Designing an antibody Fv against a bacterial DUF2789 family protein

Target sequence: MITTEPTMTNLFLQLGLEESPDAITRFIHTHQLGAGVQVADAPFWNDAQRQFLAEQLKADAPWAMVVDQFNEALHADAVERRTEAEVPGSAEAVPTR

Starting Fv, numbered sequentially along each chain: VH: QVQLQESGPGLVKPSETLSLTCTVSGFPITKYSLHWVRQAPGKGLEWLGVIFLFGLITYNTPFTSRLTISVDTSKNQFSLKLSSVTAADTAVYYCARGFLTIMSHWGQGTLVTVSS VL: EIVLTQSPDFQSVTPKEKVTITCRASQSVDDFLHWYQQKPDQSPKLLIKHATELQSGIPSRFSGSGSGTDFTLTINSLEAEDAATYYCQQTYESPYTFGQGTKLEIK

The two are predicted to dock like this:
Amino acid sequence: MITTEPTMTNLFLQLGLEESPDAITRFIHTHQLGAGVQVADAPFWNDAQRQFLAEQLKADAPWAMVVDQFNEALHADAVERRTEAEVPGSAEAVPTR
Amino acid sequence: QVQLQESGPGLVKPSETLSLTCTVSGFPITKYSLHWVRQAPGKGLEWLGVIFLFGLITYNTPFTSRLTISVDTSKNQFSLKLSSVTAADTAVYYCARGFLTIMSHWGQGTLVTVSS
Amino acid sequence: EIVLTQSPDFQSVTPKEKVTITCRASQSVDDFLHWYQQKPDQSPKLLIKHATELQSGIPSRFSGSGSGTDFTLTINSLEAEDAATYYCQQTYESPYTFGQGTKLEIK
């Protein structure tokens, strides 16, 4: 599959995205996902990007850990709202940009 | 409960290395970005650097030759070393946990004085 | 490096009044501009993220506006506990610089 080391930088390169630390942080901050929306199902991917992400999530591949980390980072707002809210389900909206 | 606590010597001699440790609890240290910020007495905040959750480290430009940031996950510790200090490095030093670049949780700060 | 200039440096204010603090960036930072409050002898506290998003637990009298280069923090009805120094920070590109601060005091 991929001969490069599975890192967040190299994941962004494989997705055709700018891979500098600033670009990675801006992307993650501006593309937060709602609870229950998996990274491979996000609306901002083209077909090739979506297929690549979905394949890594289904396989026991070296990239699965990096993609899981990316998915977790894309849900940071949803997690923060849940842990700070007392009432379950009260944080129903995730900010979009 | 998220907690961050800075520790280290309060007095450092000029030309020596300032070394601080931030001990964290209440969160997995590898899932957040960790920042150092300092504040000289009576002055504003100065961002020093970050280790991102994805392993990359970025320093404020004037510090790239003097500053080292590191993490020891087995000890839940985040460290700063600043070499060749002068009186201009006298400040309160804060560690902070961020989601990437937004620092929502801060330590209480520790004063480091650089003096002969 | 991106310079943030706050205005005013210092303001003495009366409780219940509206207070406005501005932050101007030397180049566009889109909405990667955040506001912190620092009370005397305390650590900074996040108030506003991404120019306009109120941090959980922050009173609704605080609000932020702006994008690009011009940003505003507003305290709609000042309370005594709002006496503090306020900082803006940009995180569009490293180094993630702070403004010089705006100190608010109660008359």

All structures and changes in binding described here are predictions, not measurements.

1. Problem: Does VH Thr101Leu help or harm predicted binding? Solution: It harms it greatly. In the starting design, this CDR-H3 threonine rests against target Thr25 and hydrogen-bonds to target His29. The mutant cannot be placed reliably on the target. Leucine is larger and has no hydroxyl, so it may fit poorly between these polar residues. The starting design remains the parent sequence, on which further edits are made.

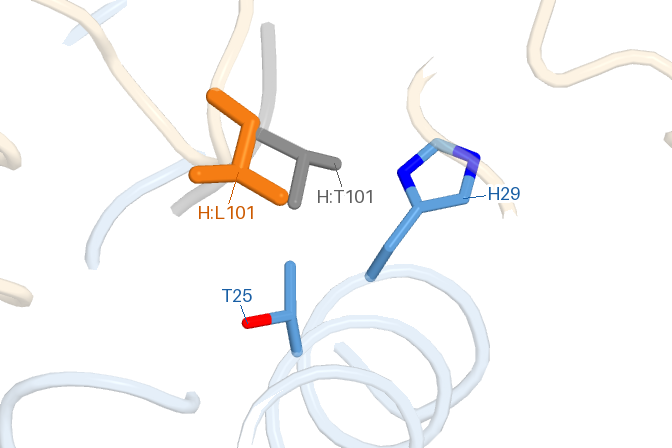
VH Thr101Leu beside target Thr25 and His29, with the old side chain gray, the new one orange and target residues blue. Dashes in these pictures mark polar contacts in a single prediction; the description keeps to bonds found in a majority of the models.

2. Problem: Is binding expected to get better or worse with VL Ser94Ile? Solution: Far worse, most likely. This CDR-L3 serine hydrogen-bonds to target Asp22 through both its backbone and its side chain, whereas the mutant yields no dependable model of the complex. A branched, hydrophobic side chain is probably a poor neighbor for that carboxylate. The edit is dropped.

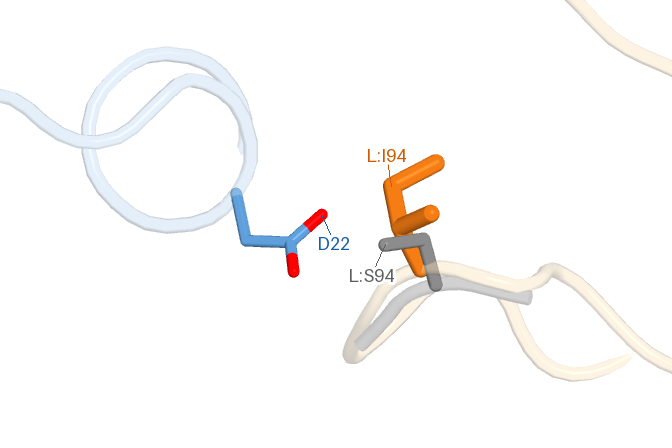
VL Ser94Ile, laid onto the pose of the parent sequence, beside target Asp22.

3. Problem: Relative to the parent sequence, would VH Phe99Tyr be expected to raise or lower binding? Solution: Neither; it would likely leave binding about the same. The CDR-H3 phenylalanine lies against target Ile28, His29 and Ala76. Tyrosine keeps the Ala76 contact but trades the others for packing against target Ala73 and a hydrogen bond to its backbone. The gains and losses appear to cancel, and phenylalanine stays.

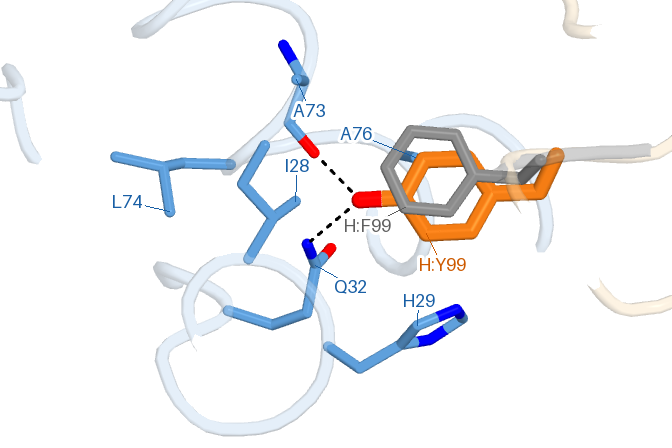
VH Phe99Tyr among target residues including Ile28, His29, Ala73 and Ala76.

4. Problem: What is the net effect of VH Leu56Ile on binding? Solution: A predicted net gain. Both leucine and isoleucine at this CDR-H2 position sit against target Pro21, so the contacts alone do not explain the difference. Isoleucine branches closer to the backbone and may match the proline ring more snugly. This mutant becomes the parent sequence.

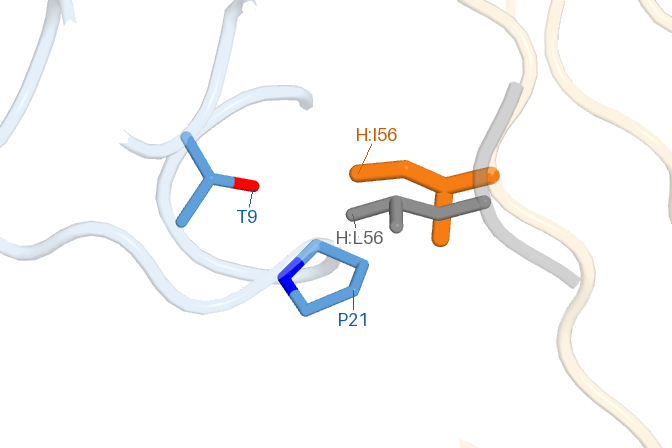
VH Leu56Ile with target Thr9 and Pro21.

5. Problem: Is VH Thr58Glu predicted to help or harm binding? Solution: To harm it. Threonine at this CDR-H2 position only grazes target Pro21. Glutamate makes fuller contact with the proline, but the Fv shifts on the target, and VH Phe99, Leu100 and Ile102 all lose their packing against target His29. The longer, charged side chain seems to cost more across the interface than it gains locally. Threonine is kept.

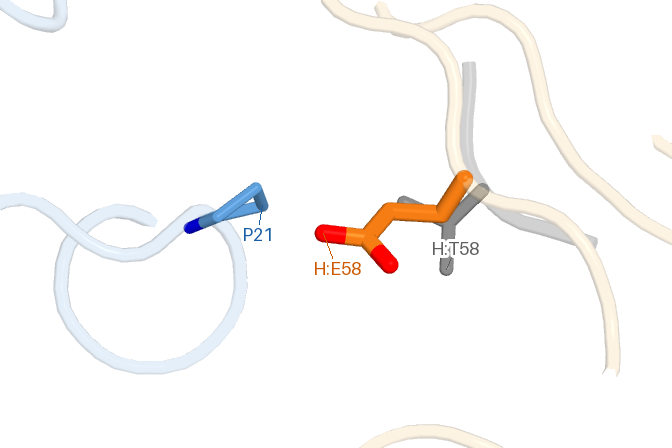
VH Thr58Glu beside target Pro21.

6. Problem: Does predicted binding get worse or better with VL Ser94Tyr? Solution: Much worse. In place of serine's hydrogen bonds to target Asp22, there is no trustworthy bound arrangement to inspect. Tyrosine also has a hydroxyl, but carries it at the far end of a large ring, presumably too far out to serve the same purpose. The parent sequence is unchanged.

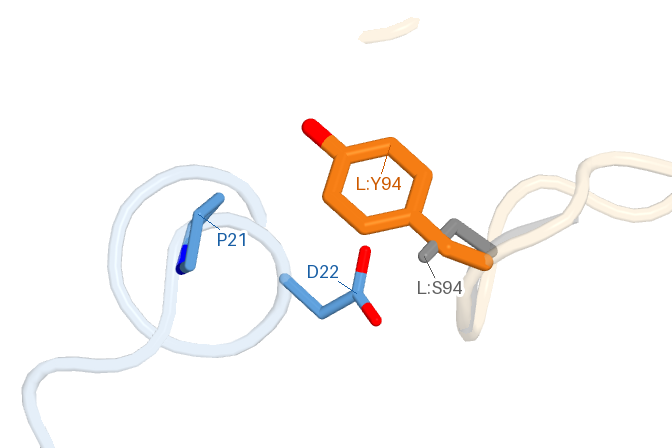
VL Ser94Tyr, superimposed on the pose of the parent sequence, with target Pro21 and Asp22.

7. Problem: Would VL Tyr92Glu be expected to raise or lower binding compared with the parent sequence? Solution: Lower it sharply, most likely. This CDR-L3 tyrosine lies along target Arg26 and hydrogen-bonds to it through the backbone. Glutamate could in principle pair with arginine, yet the mutant has no convincing position on the target. This suggests that the broad aromatic surface matters more here than an opposite charge. Tyrosine stays.

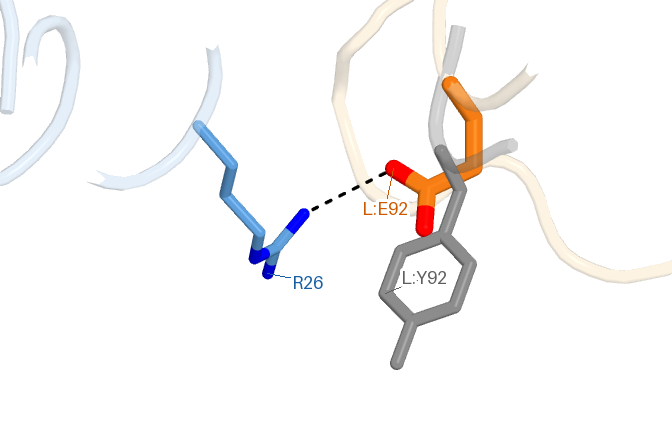
VL Tyr92Glu beside target Arg26.

8. Problem: What is the net effect when the parent sequence takes VH Thr101Asn? Solution: A large net loss in predicted binding. In the current parent sequence, the threonine only brushes target Thr25 and His29, but replacing it leaves the modelled complex uncertain. Such light contacts do not account for so large a loss. Since polar asparagine and hydrophobic leucine both fare badly, threonine's compact, branched shape may be what CDR-H3 needs. The edit is discarded.

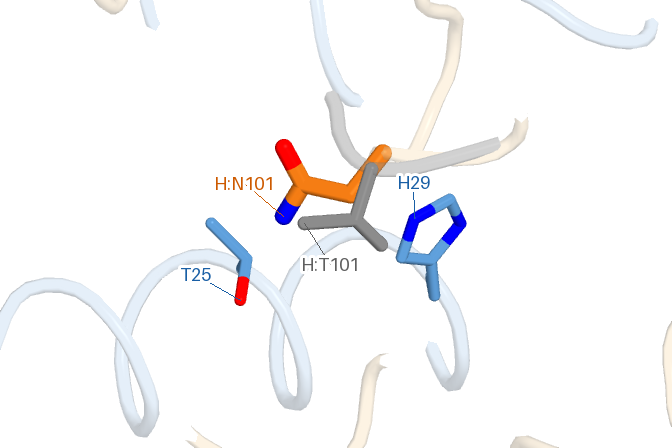
VH Thr101Asn, laid onto the pose of the parent sequence, with target Thr25 and His29.

9. Problem: Does VL Ser94Asp help or harm modelled binding? Solution: It helps. Aspartate keeps the backbone hydrogen bond to target Asp22, loses the side-chain bond and brings like charges close together, so the local contacts do not explain the gain. Elsewhere, VL Asp31 and His50 gain hydrogen bonds to target His29, while VH Phe99 and Leu100 stop packing against that histidine and VH Phe52 loses its packing against target Thr25. A short polar residue here may allow VL to settle more favorably around the histidine. The edit joins VH Leu56Ile in the parent sequence.

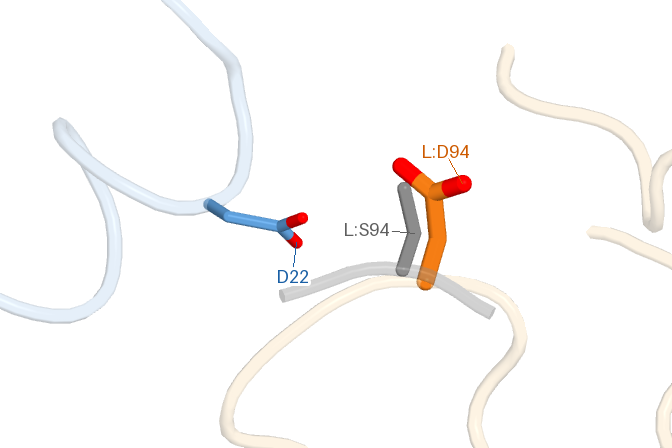
VL Ser94Asp beside target Asp22.

10. Problem: Should we expect better or worse binding with VL Phe32His? Solution: Far worse, most likely. The CDR-L1 phenylalanine presses against target Arg26 and His29, and with histidine in its place no reliable binding geometry emerges. The smaller, more polar ring probably makes a poorer platform for those side chains. Phenylalanine is retained.

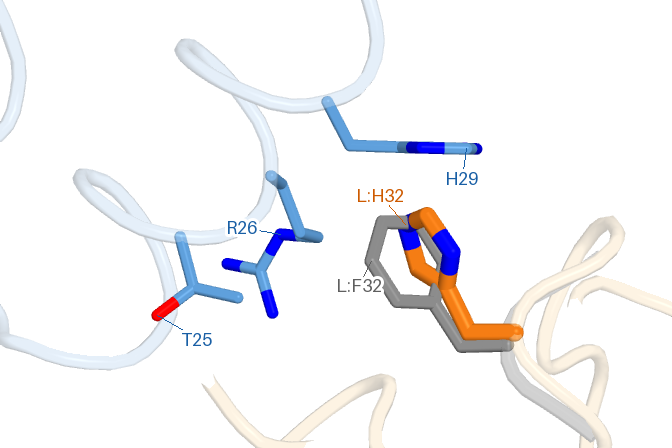
VL Phe32His, overlaid on the pose of the parent sequence, with target Thr25, Arg26 and His29.

11. Problem: Relative to the parent sequence, is VL Tyr96Asn expected to raise or lower binding? Solution: Lower it, and by a wide margin. This CDR-L3 tyrosine hydrogen-bonds to target Asp22, while the mutant's placement is too uncertain to assign contacts. Asparagine can also donate hydrogen bonds, but it is probably too short to span the same distance or fill the space the ring leaves. The edit is not carried forward.

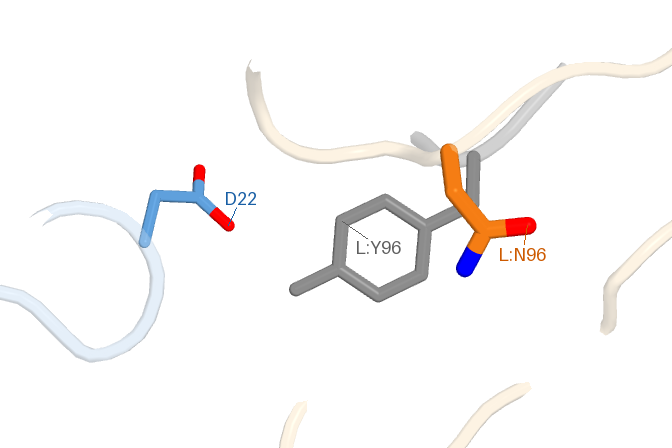
VL Tyr96Asn, laid onto the pose of the parent sequence, with target Asp22.

12. Problem: What net effect does VH Met103Ala have on binding? Solution: A predicted net loss. Neither residue at this CDR-H3 position touches the target consistently, and the mutant even gains packing between VH Thr101 and target Thr25. The contacts therefore leave the loss unexplained. Methionine may support the loop from within the Fv in a way that the much smaller alanine cannot. Methionine stays.

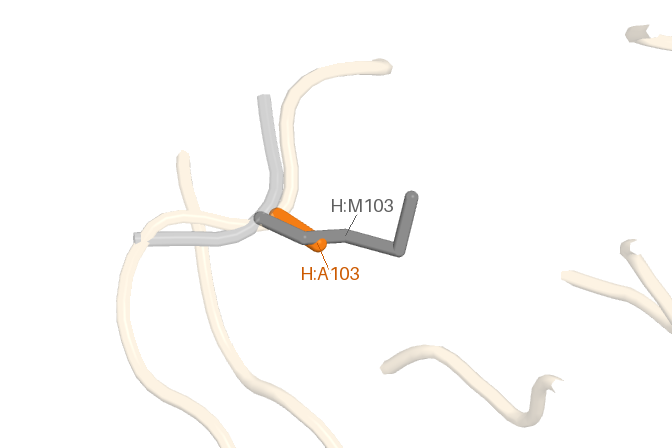
VH Met103Ala, with no target residue near enough to be drawn.

13. Problem: Is VH Leu53Phe expected to help or harm binding? Solution: To help it. Leucine at this CDR-H2 position contributes a backbone hydrogen bond to target Gln69. Phenylalanine preserves that bond and also nestles against target Ile28, Gln69 and Ala73. Its neighbors gain packing too, VH Phe52 against target Thr25 and VH Phe54 against target Pro21 and Thr25. The larger ring appears to bridge helical parts of the target and seat the whole loop more closely. This mutant becomes the parent sequence.

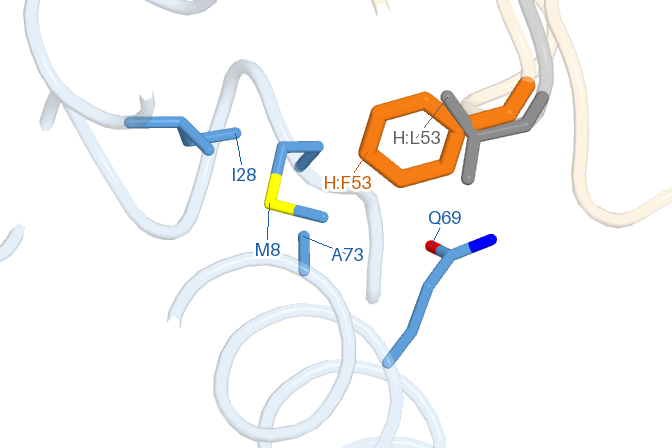
VH Leu53Phe with target Met8, Ile28, Gln69 and Ala73.

14. Problem: Does computed binding get worse or better with VL Asp94Arg? Solution: Worse. Arginine keeps the backbone hydrogen bond to target Asp22, replaces the like-charge pairing with a salt bridge, and leans on target Pro21 and Asp22. These contacts look favorable and do not explain the outcome. Taken with the isoleucine and tyrosine mutants, the result suggests that being small and polar matters more here than complementing the target's charge. Aspartate is kept.

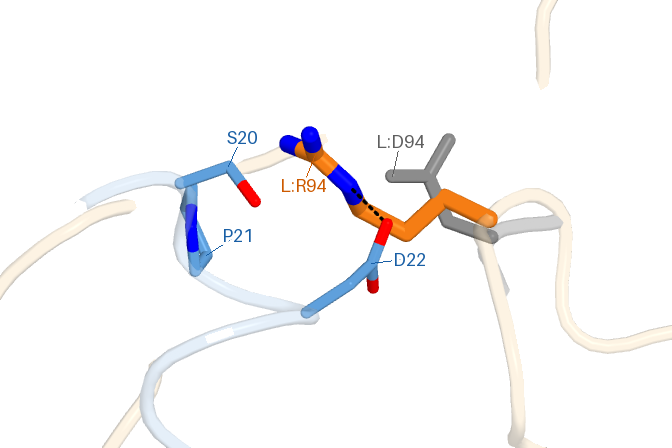
VL Asp94Arg with target Ser20, Pro21 and Asp22.

15. Problem: Would VH Phe52Met be expected to raise or lower binding relative to the parent sequence? Solution: Lower it, most likely. This CDR-H2 phenylalanine covers target Pro21 and Thr25. Methionine holds only Thr25, although VH Phe53 picks up a contact with target Met8. A flexible chain probably covers this stretch of helix less well than a rigid, flat ring. The parent sequence stands.

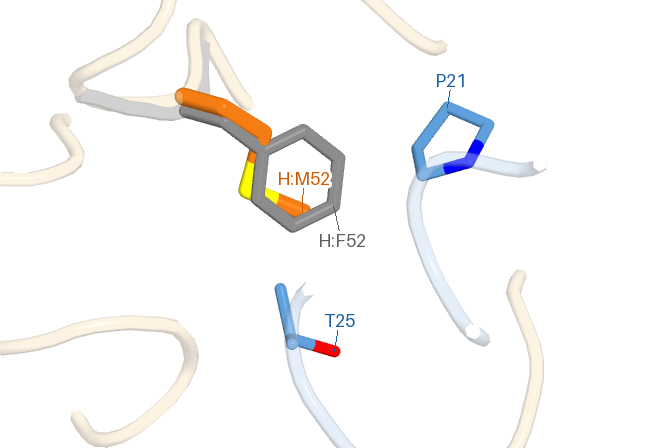
VH Phe52Met with target Pro21 and Thr25.

The best design overall carries VH Leu53Phe/Leu56Ile and VL Ser94Asp. It is predicted to bind far better than the starting design, and its interface is modelled with confidence.

Its sequence: VH: QVQLQESGPGLVKPSETLSLTCTVSGFPITKYSLHWVRQAPGKGLEWLGVIFFFGIITYNTPFTSRLTISVDTSKNQFSLKLSSVTAADTAVYYCARGFLTIMSHWGQGTLVTVSS VL: EIVLTQSPDFQSVTPKEKVTITCRASQSVDDFLHWYQQKPDQSPKLLIKHATELQSGIPSRFSGSGSGTDFTLTINSLEAEDAATYYCQQTYEDPYTFGQGTKLEIK

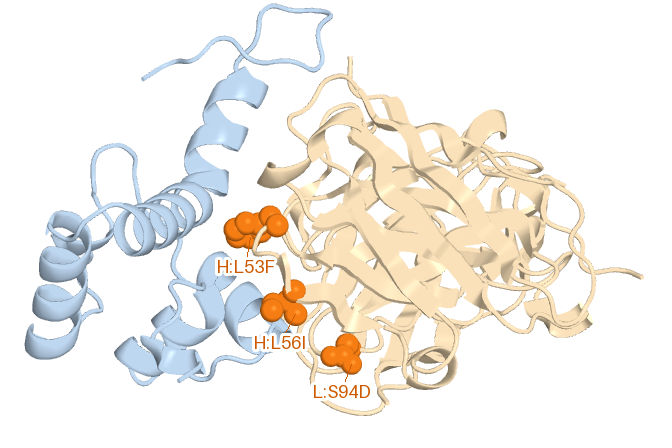
The whole final complex, with the target pale blue, the Fv pale orange and the side chains that differ from the start as orange spheres.

On the VH side, the predictions favor a hydrophobic, largely aromatic CDR-H2. VH Phe52, Phe53, Phe54 and Ile56 together cover target Met8, Pro21, Ile24, Thr25, Ile28, Gln69 and Ala73. In CDR-H3, VH position 99 accepts phenylalanine or tyrosine about equally, while compact VH Thr101 is strongly preferred to leucine or asparagine. VH Met103 is worth keeping even without a lasting contact with the target.

On the VL side, they favor the large rings of Phe32 and Tyr92 against target Arg26. Target Asp22 is best met by the long hydrogen-bonding side chain of VL Tyr96 and by the backbone of a small polar residue at VL position 94, where aspartate is the best of those tried. In the final model, VL Asp31 and His50 also hydrogen-bond to target His29, and salt bridges join VH Lys31 to target Glu72 and VL Lys49 to target Glu80, though no mutant tests these Fv positions.

The predictions argue against bulky residues at VL position 94, glutamate at VH position 58, and trading the interface's aromatic rings for smaller or more flexible side chains. They also caution against choosing by charge alone, since placing an opposite charge beside either target Asp22 or target Arg26 lowers predicted binding.